# Tuning an antibody Fv against diphthamide biosynthesis protein 3

A cysteine set between two serines marks this site on diphthamide biosynthesis protein 3 from Emericella nidulans. Near its loop lie hydrophobic strand residues and an acidic N-terminal segment.

Target: MADEALSIYDEIEIEDMTFDANLQIYHYPCPCGDRFEIAIDDLRYGEDIAVCPSCSLMIKVIFDQSDLPKEEKKETEGVSVKA

Starting Fv: VH: EVQLVESGGGLVQPGGSLRLSCAASGFDGIIRLMNWVRQAPGKGLEWVGEILLYRYTYTTHYAESVKGRFTISRDDSKNSLYLQMNSLKTEDTAVYYCARGFGGGGDDDDDDLGENPWGQGTTVTVSS VL: DIVMTQTPLSLSVTPGQPASISCKSSQSVELGDGITMLNWVLQKPGQSPQRLIYEASNRDSGVPDRFSGSGSGTDFTLKISRVEAEDVGVYYCMQDFIHVTFGQGTKLEIK

In silico complex, binder last:
Amino acid sequence: MADEALSIYDEIEIEDMTFDANLQIYHYPCPCGDRFEIAIDDLRYGEDIAVCPSCSLMIKVIFDQSDLPKEEKKETEGVSVKA
Amino acid sequence: EVQLVESGGGLVQPGGSLRLSCAASGFDGIIRLMNWVRQAPGKGLEWVGEILLYRYTYTTHYAESVKGRFTISRDDSKNSLYLQMNSLKTEDTAVYYCARGFGGGGDDDDDDLGENPWGQGTTVTVSS
Amino acid sequence: DIVMTQTPLSLSVTPGQPASISCKSSQSVELGDGITMLNWVLQKPGQSPQRLIYEASNRDSGVPDRFSGSGSGTDFTLKISRVEAEDVGVYYCMQDFIHVTFGQGTKLEIK
Repeated sequence: MADEALSIYDEIEIEDMTFDANLQIYHYPCPCGDRFEIAIDDLRYGEDIAVCPSCSLMIKVIFDQSDLPKEEKKETEGVSVKA
Repeated sequence: EVQLVESGGGLVQPGGSLRLSCAASGFDGIIRLMNWVRQAPGKGLEWVGEILLYRYTYTTHYAESVKGRFTISRDDSKNSLYLQMNSLKTEDTAVYYCARGFGGGGDDDDDDLGENPWGQGTTVTVSS
Repeated sequence: DIVMTQTPLSLSVTPGQPASISCKSSQSVELGDGITMLNWVLQKPGQSPQRLIYEASNRDSGVPDRFSGSGSGTDFTLKISRVEAEDVGVYYCMQDFIHVTFGQGTKLEIK
């Protein structure tokens, strides 16, 4: 299988990123003027690459699973219990 | 060895449409980043746009001169890249090249994409 | 929009003499680890472009060692230690840090 190296701009500790709780993403400034983004669910799933939507540069996110906010329970879990 | 072959060029009137293809062969994987580059007669090289496959998502970006008129797409089952050109103008006359991502050398892998990232080009002429 | 500026735009060289082409970028094209996303491309008459140098200083396979690239930050140079007849063509610097942009090209001729 052919392997294409990703252009990783930098490796960023998750503590240096900003968490947006409304969008459930971490973000970090990109040199193009936009920002790198990664969803918290992707981090929970084991992904560690945040991508800039405007220029496709990437950063590797350095984190442990314990660094992530705990998942909040929602009213929908109550509904699923009655099934 | 990776080979890129463009096709679909031709003569078209201003305001018309044309679809270019770029077929990739000589490897057994997916090239994640592909570019279109053009060269007008007697002029230098100009980037047209890119398409990046990351995980299951295609992301496209375009030069301002073609944004809204050109669309890049790909069919990974055929290892093919496409450029749909609409609302063509005389200044779109050029040789169009497809190119894989320009990063890195292939020196450390036997199955690499090769070092020359360019295809042979296909000519588009927009003229009344 | 990273603008790449080449000088000179035309160069006429006696065979066996050195040549030097300068390229300036409007902003840094370096990754965080210092890798420079700067390439040199040659287009010989009637041919498709071919890459000569990647990451500012690494020669592609098959490129003669009389070609060398150097520079960092925003200032880059391609040198040919002894120009030969087969070196004629147009030389482009290009960055692939944020999308892709090319210099205007430098036409190399033998006098």

Every structure and binding outcome here is computed, and none has been measured. Binder residues are labelled VH or VL, and numbering is sequential along each chain. Each mutant is compared with the reference, the best design up to that point.

## 1. VH L33E

VH Leu33, in CDR-H1, hydrogen-bonds through its backbone to target Glu4. Glutamate is predicted to be tolerated, and the starting design remains the reference.

The backbone bond survives, as it needs no particular side chain. The new carboxylate sits near that of target Glu4, but VH Arg100 gains a salt bridge to the same residue, perhaps offsetting the repulsion.

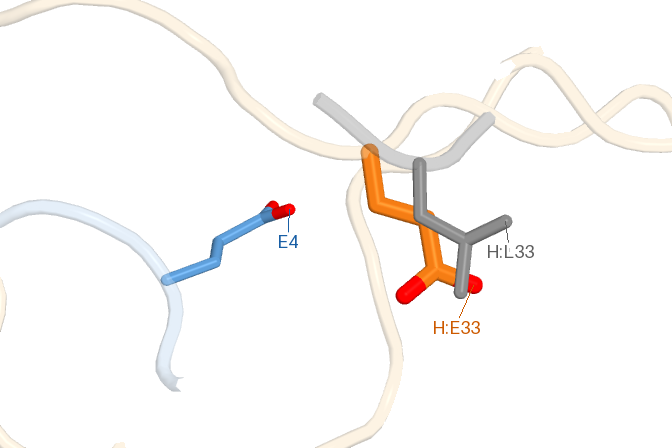
VH L33E beside target Glu4, with the old side chain gray, the new one orange and the target blue. In every panel, a dashed line is a polar contact in that particular model; the text goes by what most predictions agree on, which may be fewer bonds.

## 2. VH L52Y

In CDR-H2, VH Leu52 rests against target Met58. The tyrosine mutant is expected to be a stronger binder and becomes the reference.

Tyrosine keeps that contact, adds target Leu6 and Ser56, and hydrogen-bonds to the backbone of target Cys55. A long aromatic side chain with a polar tip probably suits this spot because it can both cover surface and reach the loop's main chain.

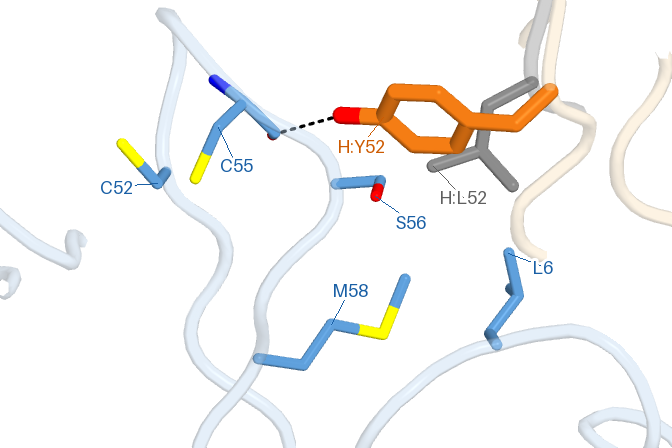
VH L52Y with target Leu6, Cys52, Cys55, Ser56 and Met58.

## 3. VH L113G

VH Leu113 of CDR-H3 touches target Ala2 in the starting design but has no stable contact in the reference. With glycine, predicted affinity is about the same, so leucine stays.

Glycine makes no lasting contact either, which suggests that the side chain is dispensable. Elsewhere, CDR-H1 gains backbone bonds to the target's N-terminal segment, while VH His61 loses its bond to target Pro53.

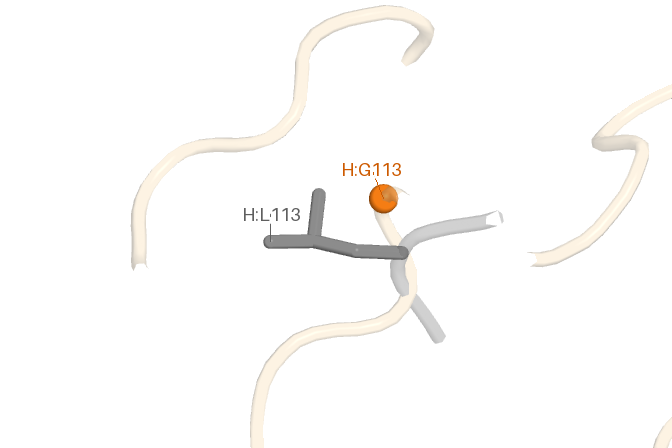
VH L113G, with no target residue near enough to draw.

## 4. VH L33K

VH Leu33 now only grazes target Leu6 and Ser56. Lysine comes out ahead in the prediction and is carried forward.

The pose shifts, leaving the lysine just brushing target Ser56. VH Tyr52 loses contact with target Met58, and VH His61 loses its bond to the backbone of target Pro53. These contacts do not explain the gain.

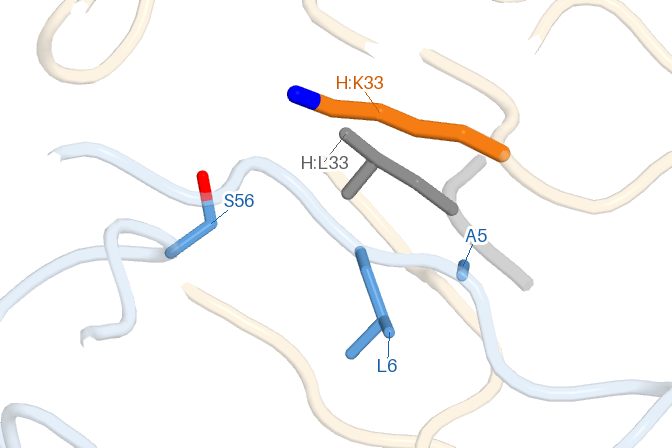
VH L33K near target Ala5, Leu6 and Ser56.

## 5. VH D28T and VL I35T

Threonine replaces both VH Asp28 in CDR-H1 and VL Ile35 in CDR-L1, neither of which consistently touches the target. Predicted affinity is slightly higher, and both mutations enter the reference.

Neither threonine forms a lasting contact. Removing a negative charge might help against an acidic target, but the small gain cannot be assigned to either mutation.

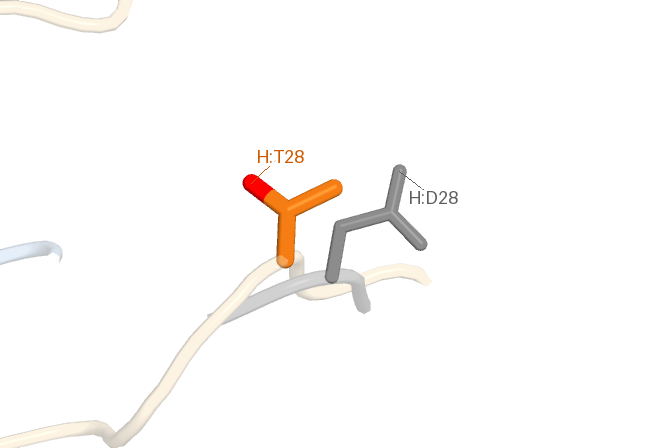
VH D28T, with the old binder laid onto the new pose and no target residue near enough to draw.

## 6. VH K33E and VH Y52L

This mutant reverses the charge at VH position 33 and restores leucine at 52. In the reference, VH Lys33 now hydrogen-bonds to target Ser56, while VH Tyr52 lies against that serine and bonds to the backbone of target Cys55. The pair is predicted to be severely damaging and is dropped.

Glutamate finds no stable partner, and leucine touches target Leu6 and Ser56 without a hydrogen bond. As the pose shifts, framework residue VH His61 comes off target Ser54 and Cys55. A loosened hold on this loop is the likely cause, though each mutation's share is unknown.

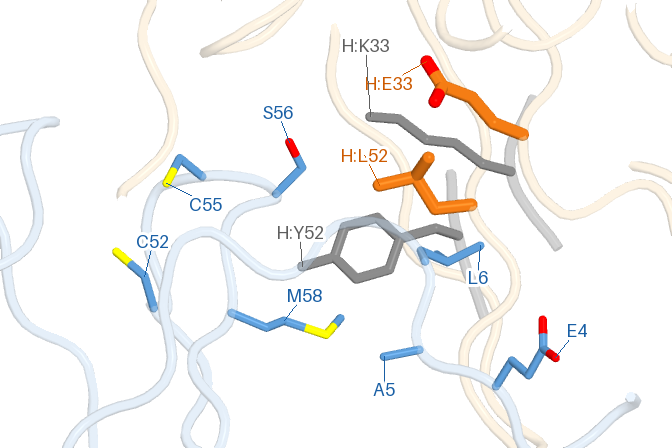
VH K33E and Y52L amid target residues including Glu4, Leu6, Cys55 and Ser56.

## 7. VH Y52S

Serine keeps a hydroxyl but removes the ring with which VH Tyr52 reaches target Cys55 and Ser56. This mutant is expected to be a weaker binder, so tyrosine stays.

Serine makes no steady contact, and the Fv settles differently, picking up contacts with target Met1 and Asp3. A hydroxyl on so short a side chain apparently cannot reach the loop.

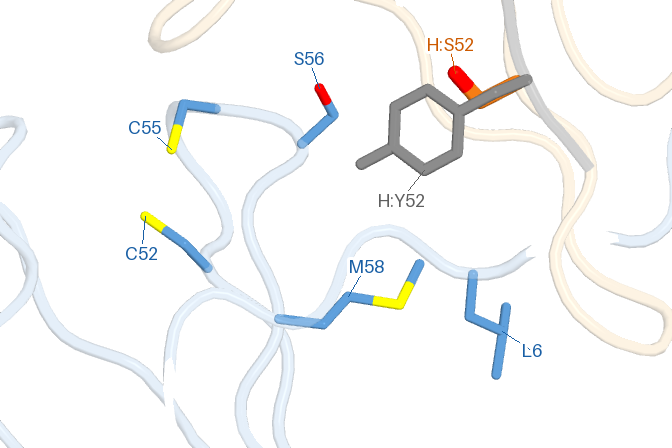
VH Y52S with target Leu6, Cys52, Cys55, Ser56 and Met58.

## 8. VH K33V

Valine removes both the charge of VH Lys33 and its hydrogen bond to target Ser56. The mutant comes out level in the prediction, and the reference keeps lysine.

In a shifted pose, valine skims target Leu6 and VL Leu31 gains contact with target Tyr9. Neither the charge nor the bond seems essential, which cautions against reading lysine's earlier gain as simple electrostatic attraction.

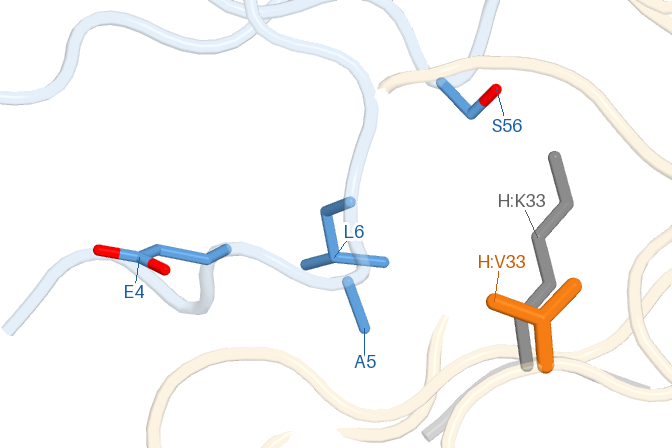
VH K33V near target Glu4, Ala5, Leu6 and Ser56.

## 9. VL F97L and VL V100A

Both mutations shrink side chains in CDR-L3. VL Phe97 nestles against target Tyr9, Pro31 and Leu57, whereas VL Val100 has no regular target contact. Predicted affinity is far lower, and neither mutation is kept.

Leucine retains target Tyr9 and Leu57 but misses Pro31. The pose changes, and VH Tyr54 loses target Ile49 and Val51. The broad ring plausibly fills this hydrophobic patch better, but the valine could also be supporting the binder's loop, and a double mutant cannot separate these effects.

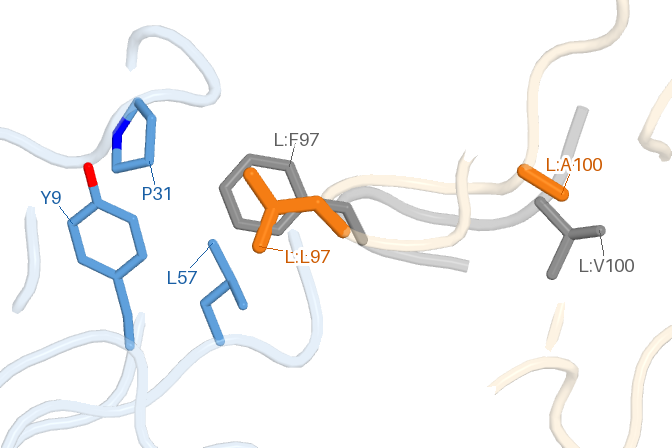
VL F97L and V100A with target Tyr9, Pro31 and Leu57.

## 10. VH G103Y

A bulky ring is added at VH Gly103, a CDR-H3 residue with no persistent target contact. The mutation is predicted to be tolerated, leaving the reference unchanged.

Tyrosine only brushes target Glu4, probably too lightly to matter. Elsewhere, VL Gln27 gains a bond to the backbone of target Pro31, while VH Asp111 approaches the like charge of target Glu4.

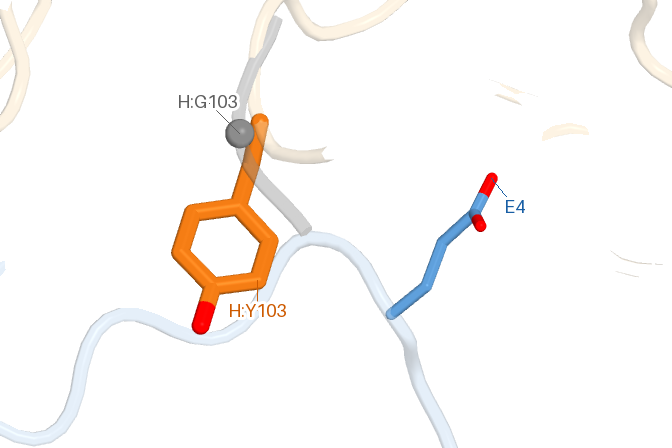
VH G103Y beside target Glu4.

## 11. VH Y52T

Threonine puts a short, branched alcohol in place of VH Tyr52, the partner of target Cys55 and Ser56. It comes out far behind in the prediction and is discarded.

Threonine scarcely reaches target Met58. The pose moves, VH His61 leaves target Ser54, and VL Gly32 loses its backbone bond with target Tyr9. Leucine, serine and threonine together suggest that this position benefits from reach and hydrogen bonding combined, which none of them offers.

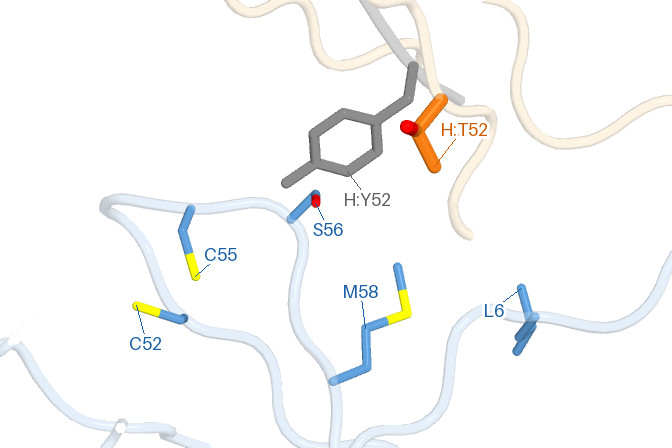
VH Y52T with target Leu6, Cys52, Cys55, Ser56 and Met58.

## 12. VH R55K

VH Arg55, in CDR-H2, lies against target Glu47 and forms a salt bridge with it. The lysine mutant is expected to bind about equally well, and arginine is retained.

Lysine reproduces both the packing and the salt bridge. Either long, positive side chain appears to serve, although this swap does not test whether the charge is required.

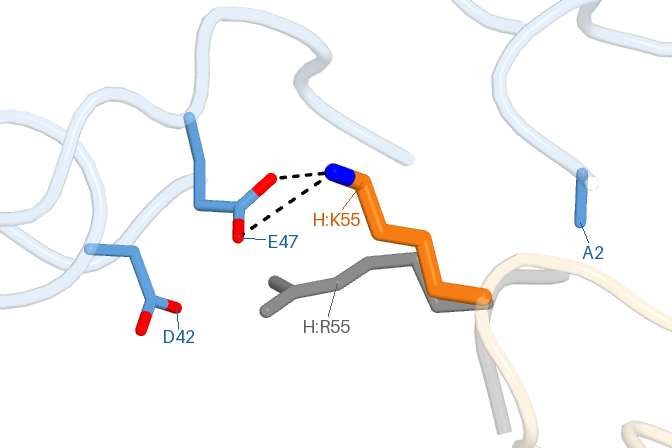
VH R55K with target Ala2, Asp42 and Glu47.

## 13. VL E30F

VL Glu30, in CDR-L1, makes glancing contact with target Tyr9. Phenylalanine leaves predicted affinity essentially unchanged and is not adopted.

Its contact with target Tyr9 is just as faint. Aromatic rings pack well only at a suitable distance and angle, and this position seems too peripheral to provide them.

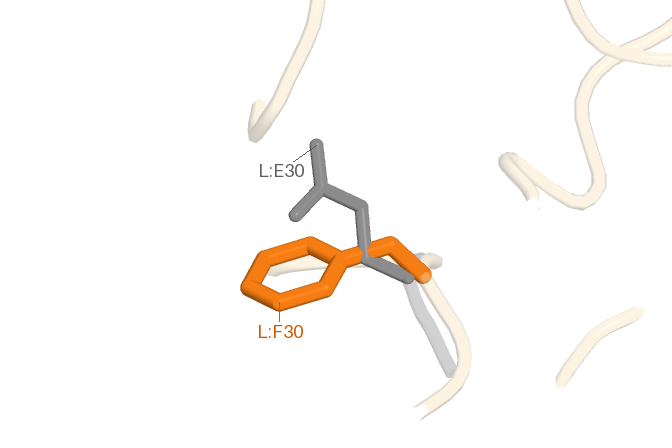
VL E30F, with no target residue near enough to draw.

## 14. VL H99G

Glycine strips the side chain from VL His99 in CDR-L3, which leans on target Cys55 and hydrogen-bonds to the backbone of target Ser54. The mutation is predicted to be damaging, so histidine stays.

Both interactions vanish, and new contacts between VH Asp108 and target Met1 apparently do not compensate. Like VH Tyr52, the histidine probably helps by combining packing with a bond to the loop's backbone. Glycine may also make CDR-L3 floppier.

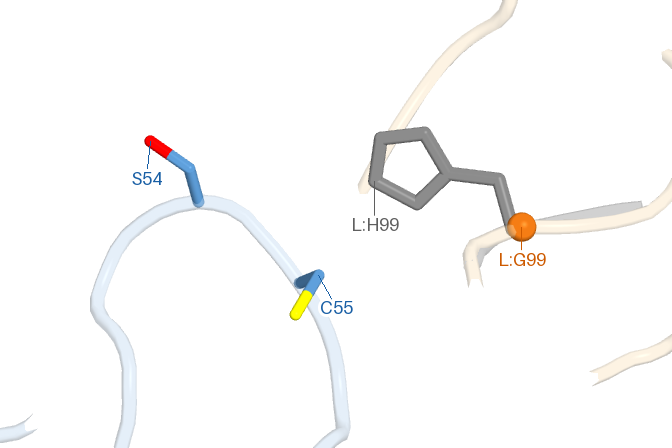
VL H99G beside target Ser54 and Cys55.

## 15. VH Y54V

VH Tyr54, in CDR-H2, spreads across target strand residues Ile49, Val51 and Met58. Valine comes out about even in the prediction, and the reference stands.

Valine reaches only target Met58. However, VH Arg55 now covers target Ile49, VH Lys33 touches target Leu6, and VH Gly103 gains a backbone bond with target Ala5. These adjustments may make up for the missing ring.

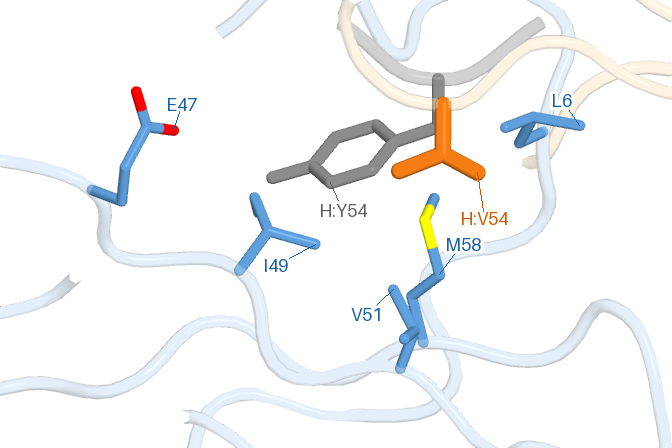
VH Y54V with target Leu6, Glu47, Ile49, Val51 and Met58.

## The final design and what the target favors

The best design is mutant 5, carrying VH D28T, L33K and L52Y with VL I35T. It is expected to be a far stronger binder than the starting Fv, though its modelled interface is only moderately confident.

Final Fv: VH: EVQLVESGGGLVQPGGSLRLSCAASGFTGIIRKMNWVRQAPGKGLEWVGEIYLYRYTYTTHYAESVKGRFTISRDDSKNSLYLQMNSLKTEDTAVYYCARGFGGGGDDDDDDLGENPWGQGTTVTVSS VL: DIVMTQTPLSLSVTPGQPASISCKSSQSVELGDGTTMLNWVLQKPGQSPQRLIYEASNRDSGVPDRFSGSGSGTDFTLKISRVEAEDVGVYYCMQDFIHVTFGQGTKLEIK

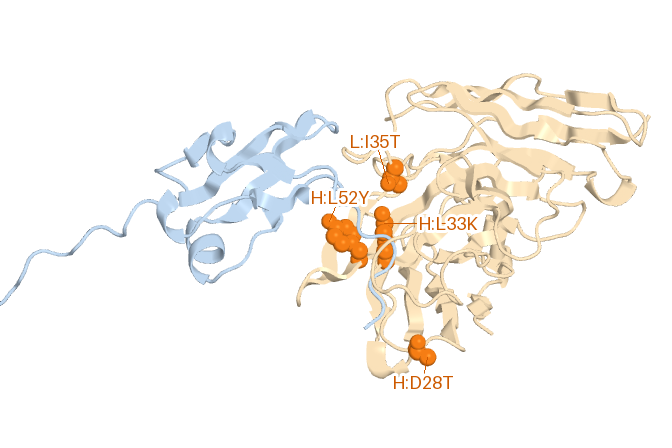
The final complex, with the target pale blue, the binder pale orange and the side chains that differ from the start as orange spheres.

Above all, the predictions favor holding the loop around target Cys55 with rings that both pack and hydrogen-bond to its backbone: tyrosine at VH 52 and histidine at VL 99, with VH His61 packed alongside. They also favor keeping CDR-L3 intact, with hydrophobic VL Phe97 and Ile98 over target Pro31 and Leu57, although the phenylalanine is tested only in a pair and the isoleucine not at all.

Other positions allow more freedom. At VH 33, lysine is predicted to beat leucine, yet valine does about as well as lysine. VH 55 accepts arginine or lysine opposite target Glu47, and VH 54 accepts tyrosine or valine against the hydrophobic strands.

The predictions argue against short side chains at VH 52, glycine at VL 99, shrinking VL 97 and 100 together, and pairing VH Glu33 with Leu52. Aromatic rings added at the fringe, at VH 103 or VL 30, bring no predicted gain.